# Fitting a helical minibinder to a CHC2-type zinc finger protein

How can a helix grip a surface that mixes exposed hydrophobic side chains, bare backbone and charges of both signs? The site studied here, on a zinc finger CHC2-type domain-containing protein from Gemmatimonadota, poses this problem across an acidic helix, strands bearing valines and basic residues, and a loop carrying a phenylalanine.

Target sequence: MIPDDVVDQVAHAADIVAIIGEHVRLKKTGSVYRGPCPFHQGTNANFSVVPGGGYTCFVCGEKGSVFTFVQKRLGLTFVEAVKYVGEKSGIEVVEVQRKREGPDPREPL

Starting binder, 81 residues: SKEEIIRILSRRIRKTRRKMAKVIAKEDKVWQKFKKETEDDPDDEEAEERFFKKFIKLMFRYRRLRQRLYRLKQRKYRLEQ

Computed backbone of the complex, before any changes:
């Protein structure tokens, strides 16, 4: 598992515009970036990315964080997405093996 | 006490998460209303721009809440060390 504070650090450091921009041609429009939606394959600029925030497409309703984007677009698990974004953000993401005497309450059964 | 401060931060974290969930719910309602209002005219450019402005305002509100959540969680983490 990845510690919550590491996940938070990666999310905070991530340049969502640069990362999504590797997959979508984004154009700055005022305070946001817009481009064609990669999920429903539209040609209109209905896909929006907020710097330091998230993305949305108001046509198909897809929205999420930078982690959500890379999970869906690249077929990654959450752990893989955090590592991918961490690499792009200059943060080494190290998984922690469970060595505690009791179960970790944050893990689903 | 340290434990009392952690409890206060935990309560504020939960409140911030509830506000973020409310923003997401508002985004979904705005999207549903947009689709319903444009059902018979999907090329209504005035409707598209009006609803886009609503989405952008909510996305910025979500970003502010997320930044607040980050600061609260960092303070709680440091106290728990």
């Amino acid at each position: 598992m990845i510690p919550d504070d590491v996940v938070d650090q990666v999310a905070h450091a991530a340049d969502i515009v640069a990362i999504i921009g590797e997959h979508v041609r984004l154009k700055k429009t005022g305070s946001v970036y817009r481009g064609p939606c990669p999920f429903h394959q539209g040609t209109n600029a209905n896909f929006s990315v907020v710097p330091g925030g998230g993305y949305t497409c108001f046509v198909c309703g897809e929205k999420g964080s930078v982690f959500t984007f890379v999970q869906k677009r690249l077929g990654l698990t959450f752990v893989e997405a955090v590592k991918y974004v961490g690499e792009k953000s200059g943060i080494e993401v190290v998984e922690v093996q469970r060595k505690r005497e009791g179960p970790d309450p944050r893990e689903p059964l | 006490s340290k434990e009392e401060i952690i409890r206060i931060l935990s309560r504020r974290i939960r409140k911030t998460r509830r506000k973020m969930a409310k923003v997401i719910a508002k985004e979904d309602k705005v999207w549903q209303k947009f689709k319903k209002e444009t059902e018979d005219d999907p090329d209504d450019e005035e409707a598209e721009e009006r609803f886009f402005k609503k989405f952008i305002k909510l996305m910025f509100r979500y970003r502010r809440l997320r930044q607040r959540l980050y600061r609260l969680k960092q303070r709680k983490y440091r106290l728990e060390q």

Every structure and effect described here comes from computational prediction, not from measurement. The binder meets the target with two helices. Each candidate is made from, and compared with, the best design so far, called the reference. Residues belong to the binder unless assigned to the target.

## F34M + R63Y

F34, on the first helix, rests against the target's F58. R63, on the second, lies along the target's V50, G52 and G53 and hydrogen-bonds to its P51 backbone. Applied to this binder, F34M + R63Y yields a looser predicted binder. No reliable pose emerges, and neither mutation can be blamed separately.

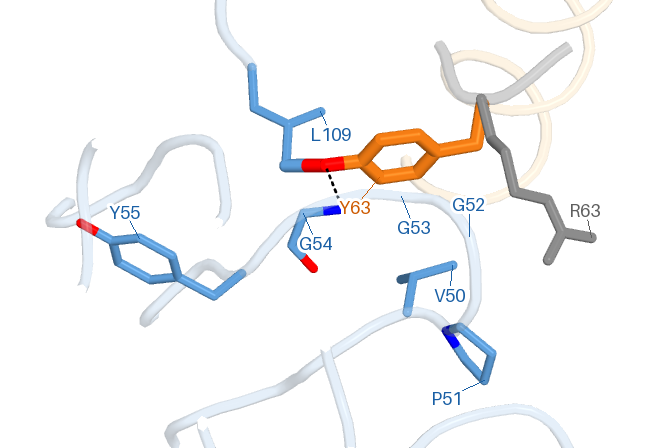
R63Y (old side chain gray, new orange) beside target residues in blue, including V50, P51, G52 and G53. Each close-up shows one of several predicted models, with close polar atoms joined by dashes; the text goes by what most predictions agree on, which may be fewer bonds.

## Y70M

Y70, on the second helix, leans on D8 and H12 of the target's helix. According to the prediction, the Y70M variant binds worse than the reference. Its placement is uncertain, but a flexible methionine may be a poor substitute for a flat ring.

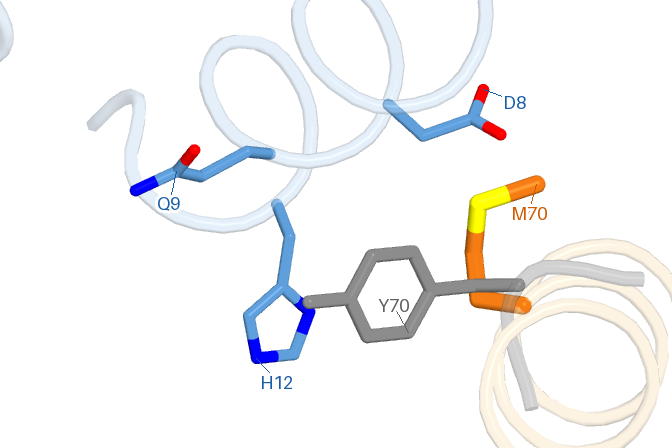
Y70M beside the target's D8, Q9 and H12.

## M59P + R66S

On the second helix, M59 covers the target's V50, Y55 and T56, while R66 hydrogen-bonds to the target backbone at A11, G52 and G53. Modeling suggests that, upon M59P + R66S, the binder loses affinity. There is no dependable pose to inspect; proline may disturb the helix, and serine may be too short to replace arginine.

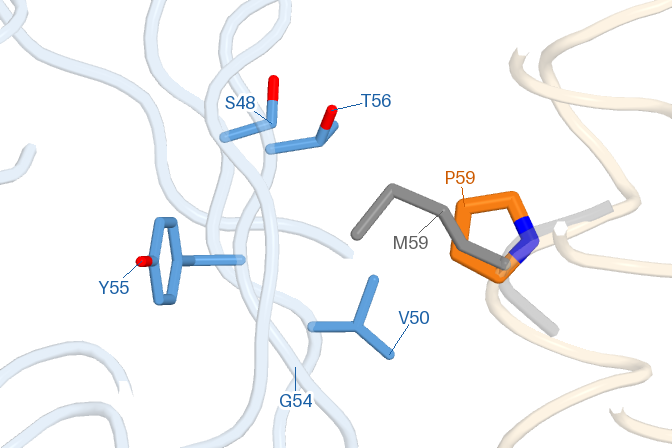
M59P laid onto the reference pose, near the target's V50, Y55 and T56.

## K35N + F52W

K35, on the first helix, hydrogen-bonds to the target's V59 backbone, and F52, on the second, sits among the target's V32, R34 and F58. The K35N + F52W variant is predicted to perform far worse than the reference. It cannot be placed with confidence, so crowding by tryptophan and loss of the lysine's bond both remain possible causes.

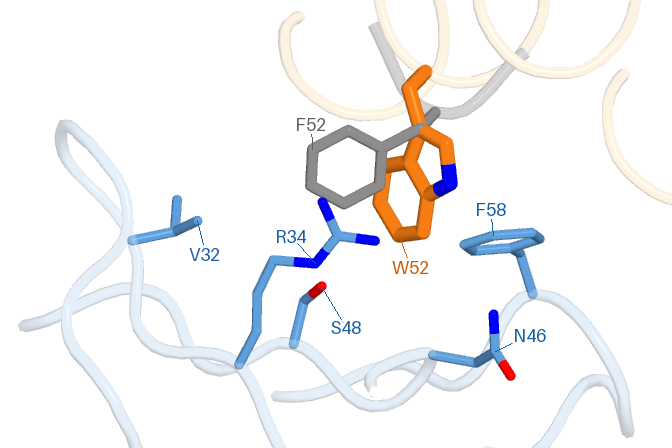
F52W laid onto the reference pose, near the target's V32, R34 and F58.

## F55V

F55, on the second helix, is one of several aromatic residues around the target's F58. Introducing F55V yields a tighter predicted binder, which becomes the reference. Valine still touches the target's F58, which gains F51 as a neighbor and loses E48 and F52, while K73 adds a salt bridge to the target's D4. A smaller side chain may let the helix settle differently.

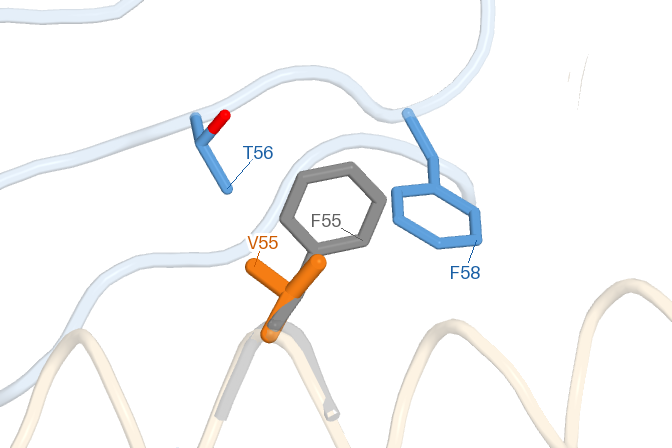
F55V beside the target's T56 and F58.

## E48Y

In the new reference, E48 on the second helix hydrogen-bonds to the target's N46. According to the prediction, the E48Y variant binds far worse. No trustworthy pose explains this, though a bulky ring may not fit this polar contact.

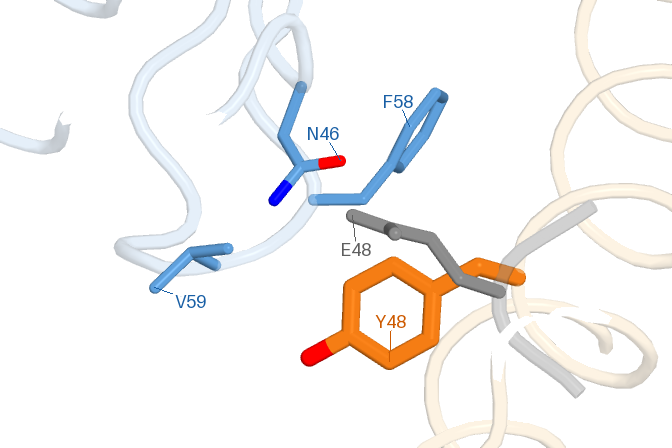
E48Y beside the target's N46, F58 and V59.

## K35I + Y70L

K35 still bonds to the target's V59 backbone, and Y70 still meets the target's D8 and H12. Modeling suggests that, upon K35I + Y70L, the binder loses much affinity. The pose is unresolved, but removing a hydrogen-bond donor and an aromatic ring could weaken two separate contacts.

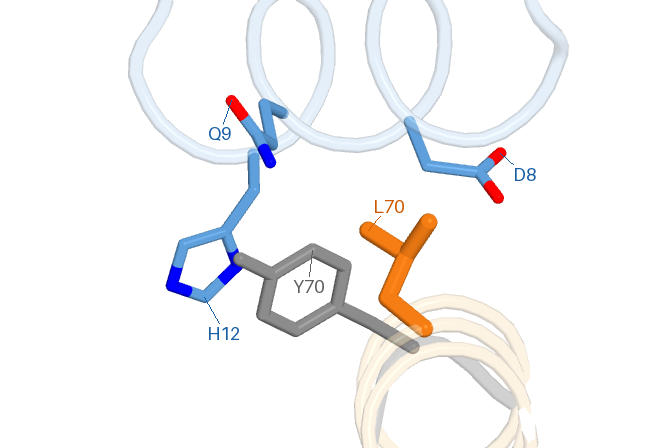
Y70L laid onto the reference pose, near the target's D8, Q9 and H12.

## W31Y + F51H

W31, on the first helix, lies against the target's F58, C60 and G61 and hydrogen-bonds to its F58 backbone. F51 touches the same phenylalanine. The W31Y + F51H variant is predicted to perform better than the reference, and both mutations are carried forward.

Y31 spans the target's loop from F58 to G61, bonding to its backbone at V59 and C60, and H51 keeps the phenylalanine contact. F52 regains the target's V32 and F58, while the contacts of F34 and E48 fade. The added backbone bonding may explain the gain, although neither mutation is tested alone.

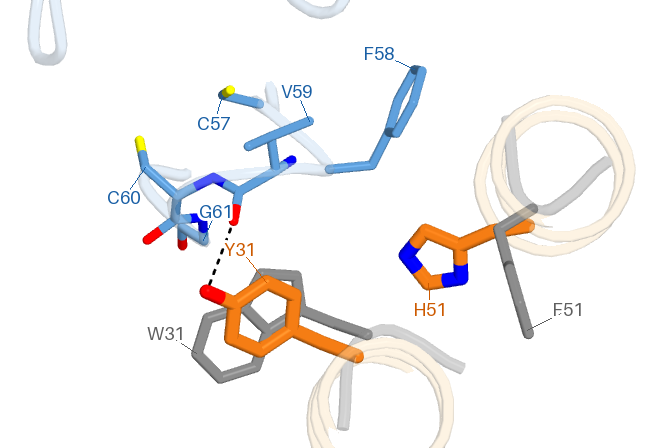
W31Y + F51H beside target residues C57 through G61.

## F52Y + K73R

F52 contacts the target's V32, R34 and F58, and K73, farther along the second helix, forms salt bridges with the target's D4 and D8. Applying F52Y + K73R yields a much looser predicted binder. Y52 loses the target's V32 and R73 loses its D4, although E27 now touches the target's K63. The added hydroxyl may displace the ring from the valine, but the two effects are not separated.

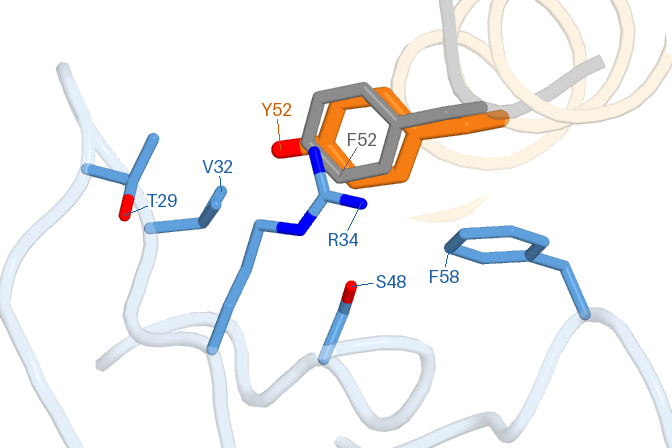
F52Y beside target residues including V32, R34 and F58.

## F52E + K76S

This candidate changes the same phenylalanine together with K76, which lies near the like-charged R106 of the target. According to the prediction, the F52E + K76S variant binds worse than the reference. E52 forms a salt bridge with the target's R34 but leaves its V32, S76 makes no lasting contact, and E27 reaches the target's T56 and K63. Better charge pairing apparently does not repay the lost hydrophobic packing.

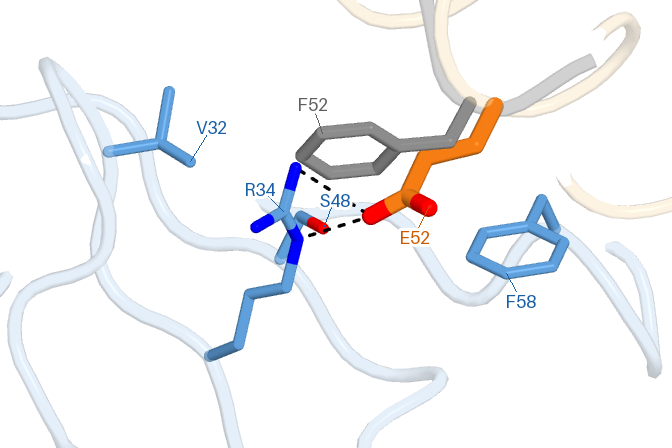
F52E beside the target's V32, R34, S48 and F58.

## Y70F

Y70F removes only the hydroxyl from the ring facing the target's D8 and H12. Modeling suggests that the binder roughly retains its affinity, and the reference stands. F70 keeps both contacts and adds the target's Q9. Read alongside Y70M, this implies that the ring matters more than its hydroxyl.

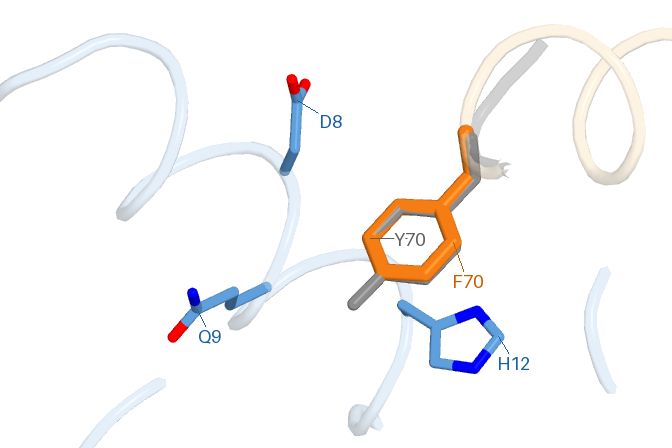
Y70F beside the target's D8, Q9 and H12.

## R66K

In the current reference, R66 hydrogen-bonds to the target's A11 backbone. The R66K variant is predicted to perform worse. K66 only grazes the target's A11, G52 and G53. Since the charge is unchanged, arginine's reach and multiple donor groups probably account for the difference.

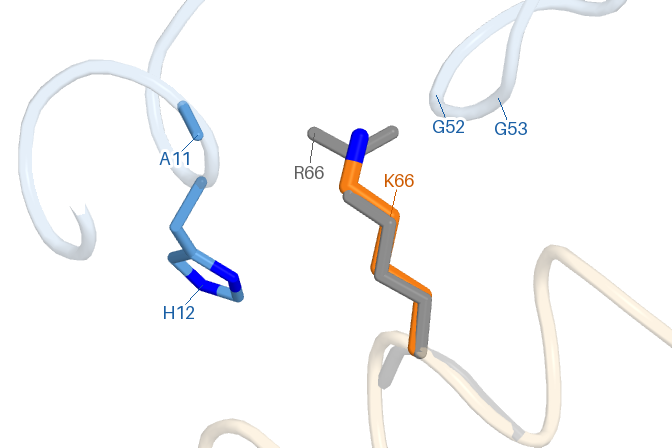
R66K beside the target's A11, H12, G52 and G53.

## F60Y

F60, on the second helix, covers the target's S31, V32 and V50. F60Y yields a binder predicted to be about equivalent to the reference, and it is not kept. Y60 holds both valines and hydrogen-bonds to the serine, a bond that may merely replace one to water.

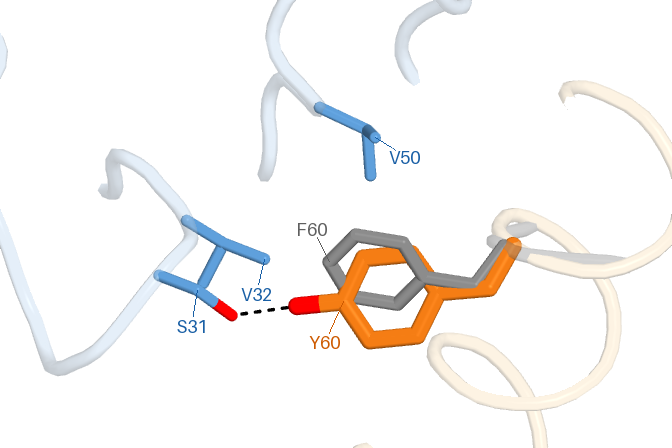
F60Y beside the target's S31, V32 and V50.

## F52Y + Y70F + K73R

Here F52, seated among the target's V32, R34 and F58, changes along with Y70 and K73, which face the target's acidic helix. According to the prediction, the F52Y + Y70F + K73R variant binds far worse than the reference. F70 preserves its packing, but the contacts with the target's V32 and D4 are again lost at the other two positions. The result probably repeats that of F52Y + K73R.

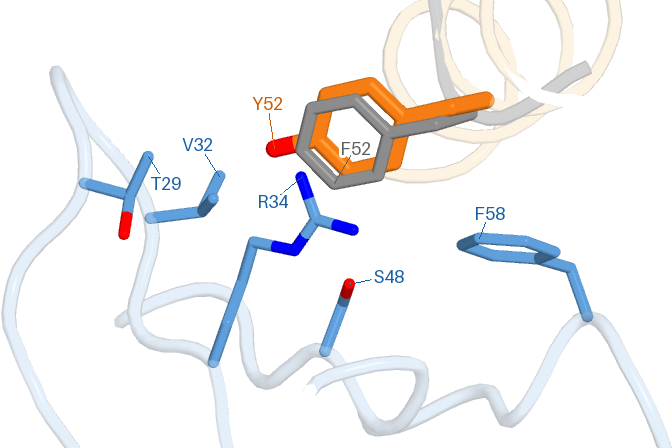
F52Y in the triple variant, near the target's V32, R34 and F58.

## I24D + E27Q + K73R

I24 and E27, on the first helix, only brush the target's K63, while K73 pairs with the target's D4 and D8. Modeling suggests that, upon I24D + E27Q + K73R, the binder gains affinity, and all three mutations enter the reference.

D24 forms a salt bridge with the target's K63, Q27 rests against that lysine, and R73 holds both aspartates. The new charge pair is a plausible but unisolated cause. Arginine's presence here also casts suspicion on F52Y in the earlier losses.

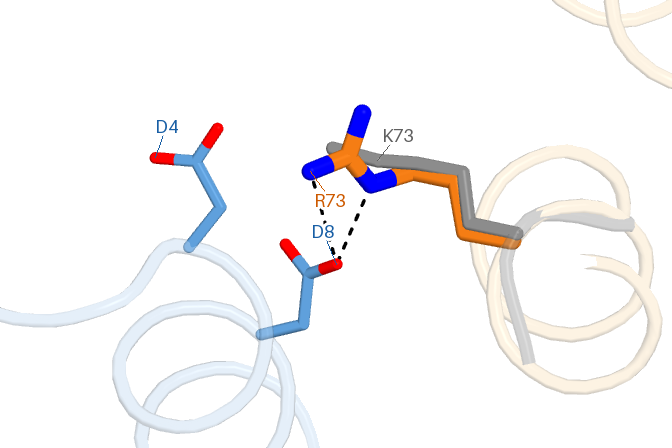
K73R beside the target's D4 and D8.

## Q27V + F34Y

Q27 lies against the target's K63, and F34 now scarcely reaches the target's F58. The Q27V + F34Y variant is predicted to perform on par with the reference, which is retained. V27 keeps the lysine contact, Y34 meets the phenylalanine, and M59, R66 and Q74 add contacts. Loss of a salt bridge between E49 and the target's R34 may offset these gains.

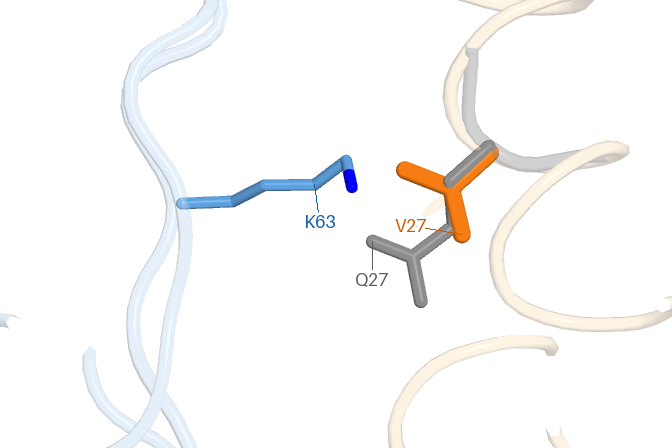
Q27V beside the target's K63.

## I56W

I56, on the second helix, sits on the target's V32. Applied to this binder, I56W yields a far looser predicted binder. W56 touches the target's V32, R34 and F58 and hydrogen-bonds to its S48, but Y31 loses its bond to the target's C60 and E49 its salt bridge. The large ring seems to make its contacts at the expense of others.

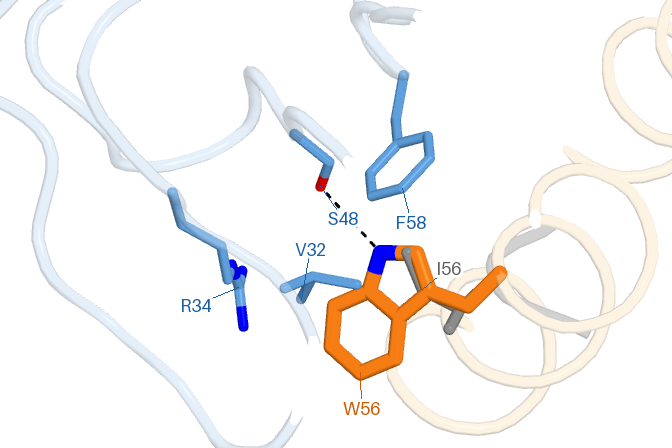
I56W beside the target's V32, R34, S48 and F58.

## D28M + V55I + R63Q

D28, on the first helix, pairs with the target's K63, V55 now rests on the target's T56, and R63 follows target residues V50 to G53. According to the prediction, the D28M + V55I + R63Q variant binds far worse than the reference. Q63 preserves arginine's contacts, but M28 finds no stable partner, I55 only skims the surface, and the Q27 contact and E49 salt bridge disappear. Lost charge pairing is a likely contributor, though no mutation is isolated.

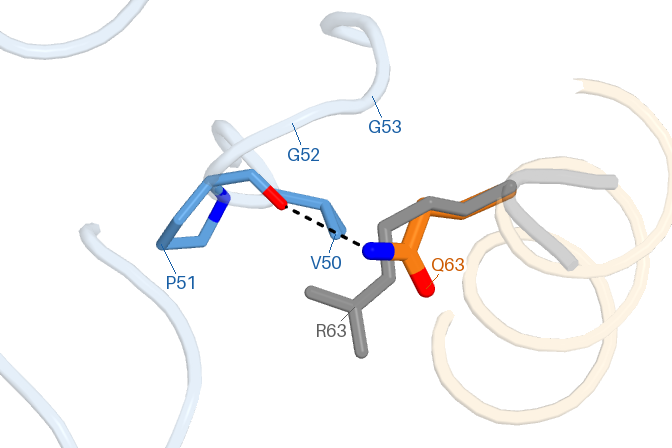
R63Q beside the target's V50, P51, G52 and G53.

## The resulting design and what the target favors

The best design carries I24D + E27Q + W31Y + F51H + F55V + K73R. It is predicted to bind far better than the starting binder, with a confidently modeled interface.

Final sequence: SKEEIIRILSRRIRKTRRKMAKVDAKQDKVYQKFKKETEDDPDDEEAEERHFKKVIKLMFRYRRLRQRLYRLRQRKYRLEQ

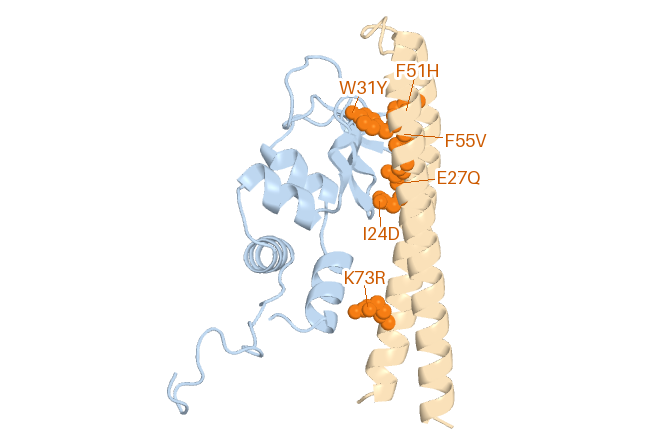
The final complex, with the target pale blue, the binder pale orange and side chains that differ from the start as orange spheres.

The predictions favor a hydrophobic center of moderate size, with F52, I56, M59 and F60 covering the target's strands around V32 and V50, and valine rather than phenylalanine at position 55. The target's F58 loop is well served by Y31, which bonds to its backbone, together with H51. Positions 60 and 70 accept phenylalanine or tyrosine, and position 70 appears to need the ring.

At the edges, the predictions favor complementary charges: D24 and D28 toward the target's K63, E49 toward its R34, and a basic residue at position 73 toward its D4 and D8, with Y77 alongside. R63 bonds to the target backbone, and arginine is preferred to lysine at position 66, although R66 is not among the final design's steady contacts.

They disfavor tyrosine at position 48, tryptophan at 56 and methionine at 70. On the weaker evidence of combined mutations, they also argue against proline at 59 and against replacing D28, K35, F52 or R63.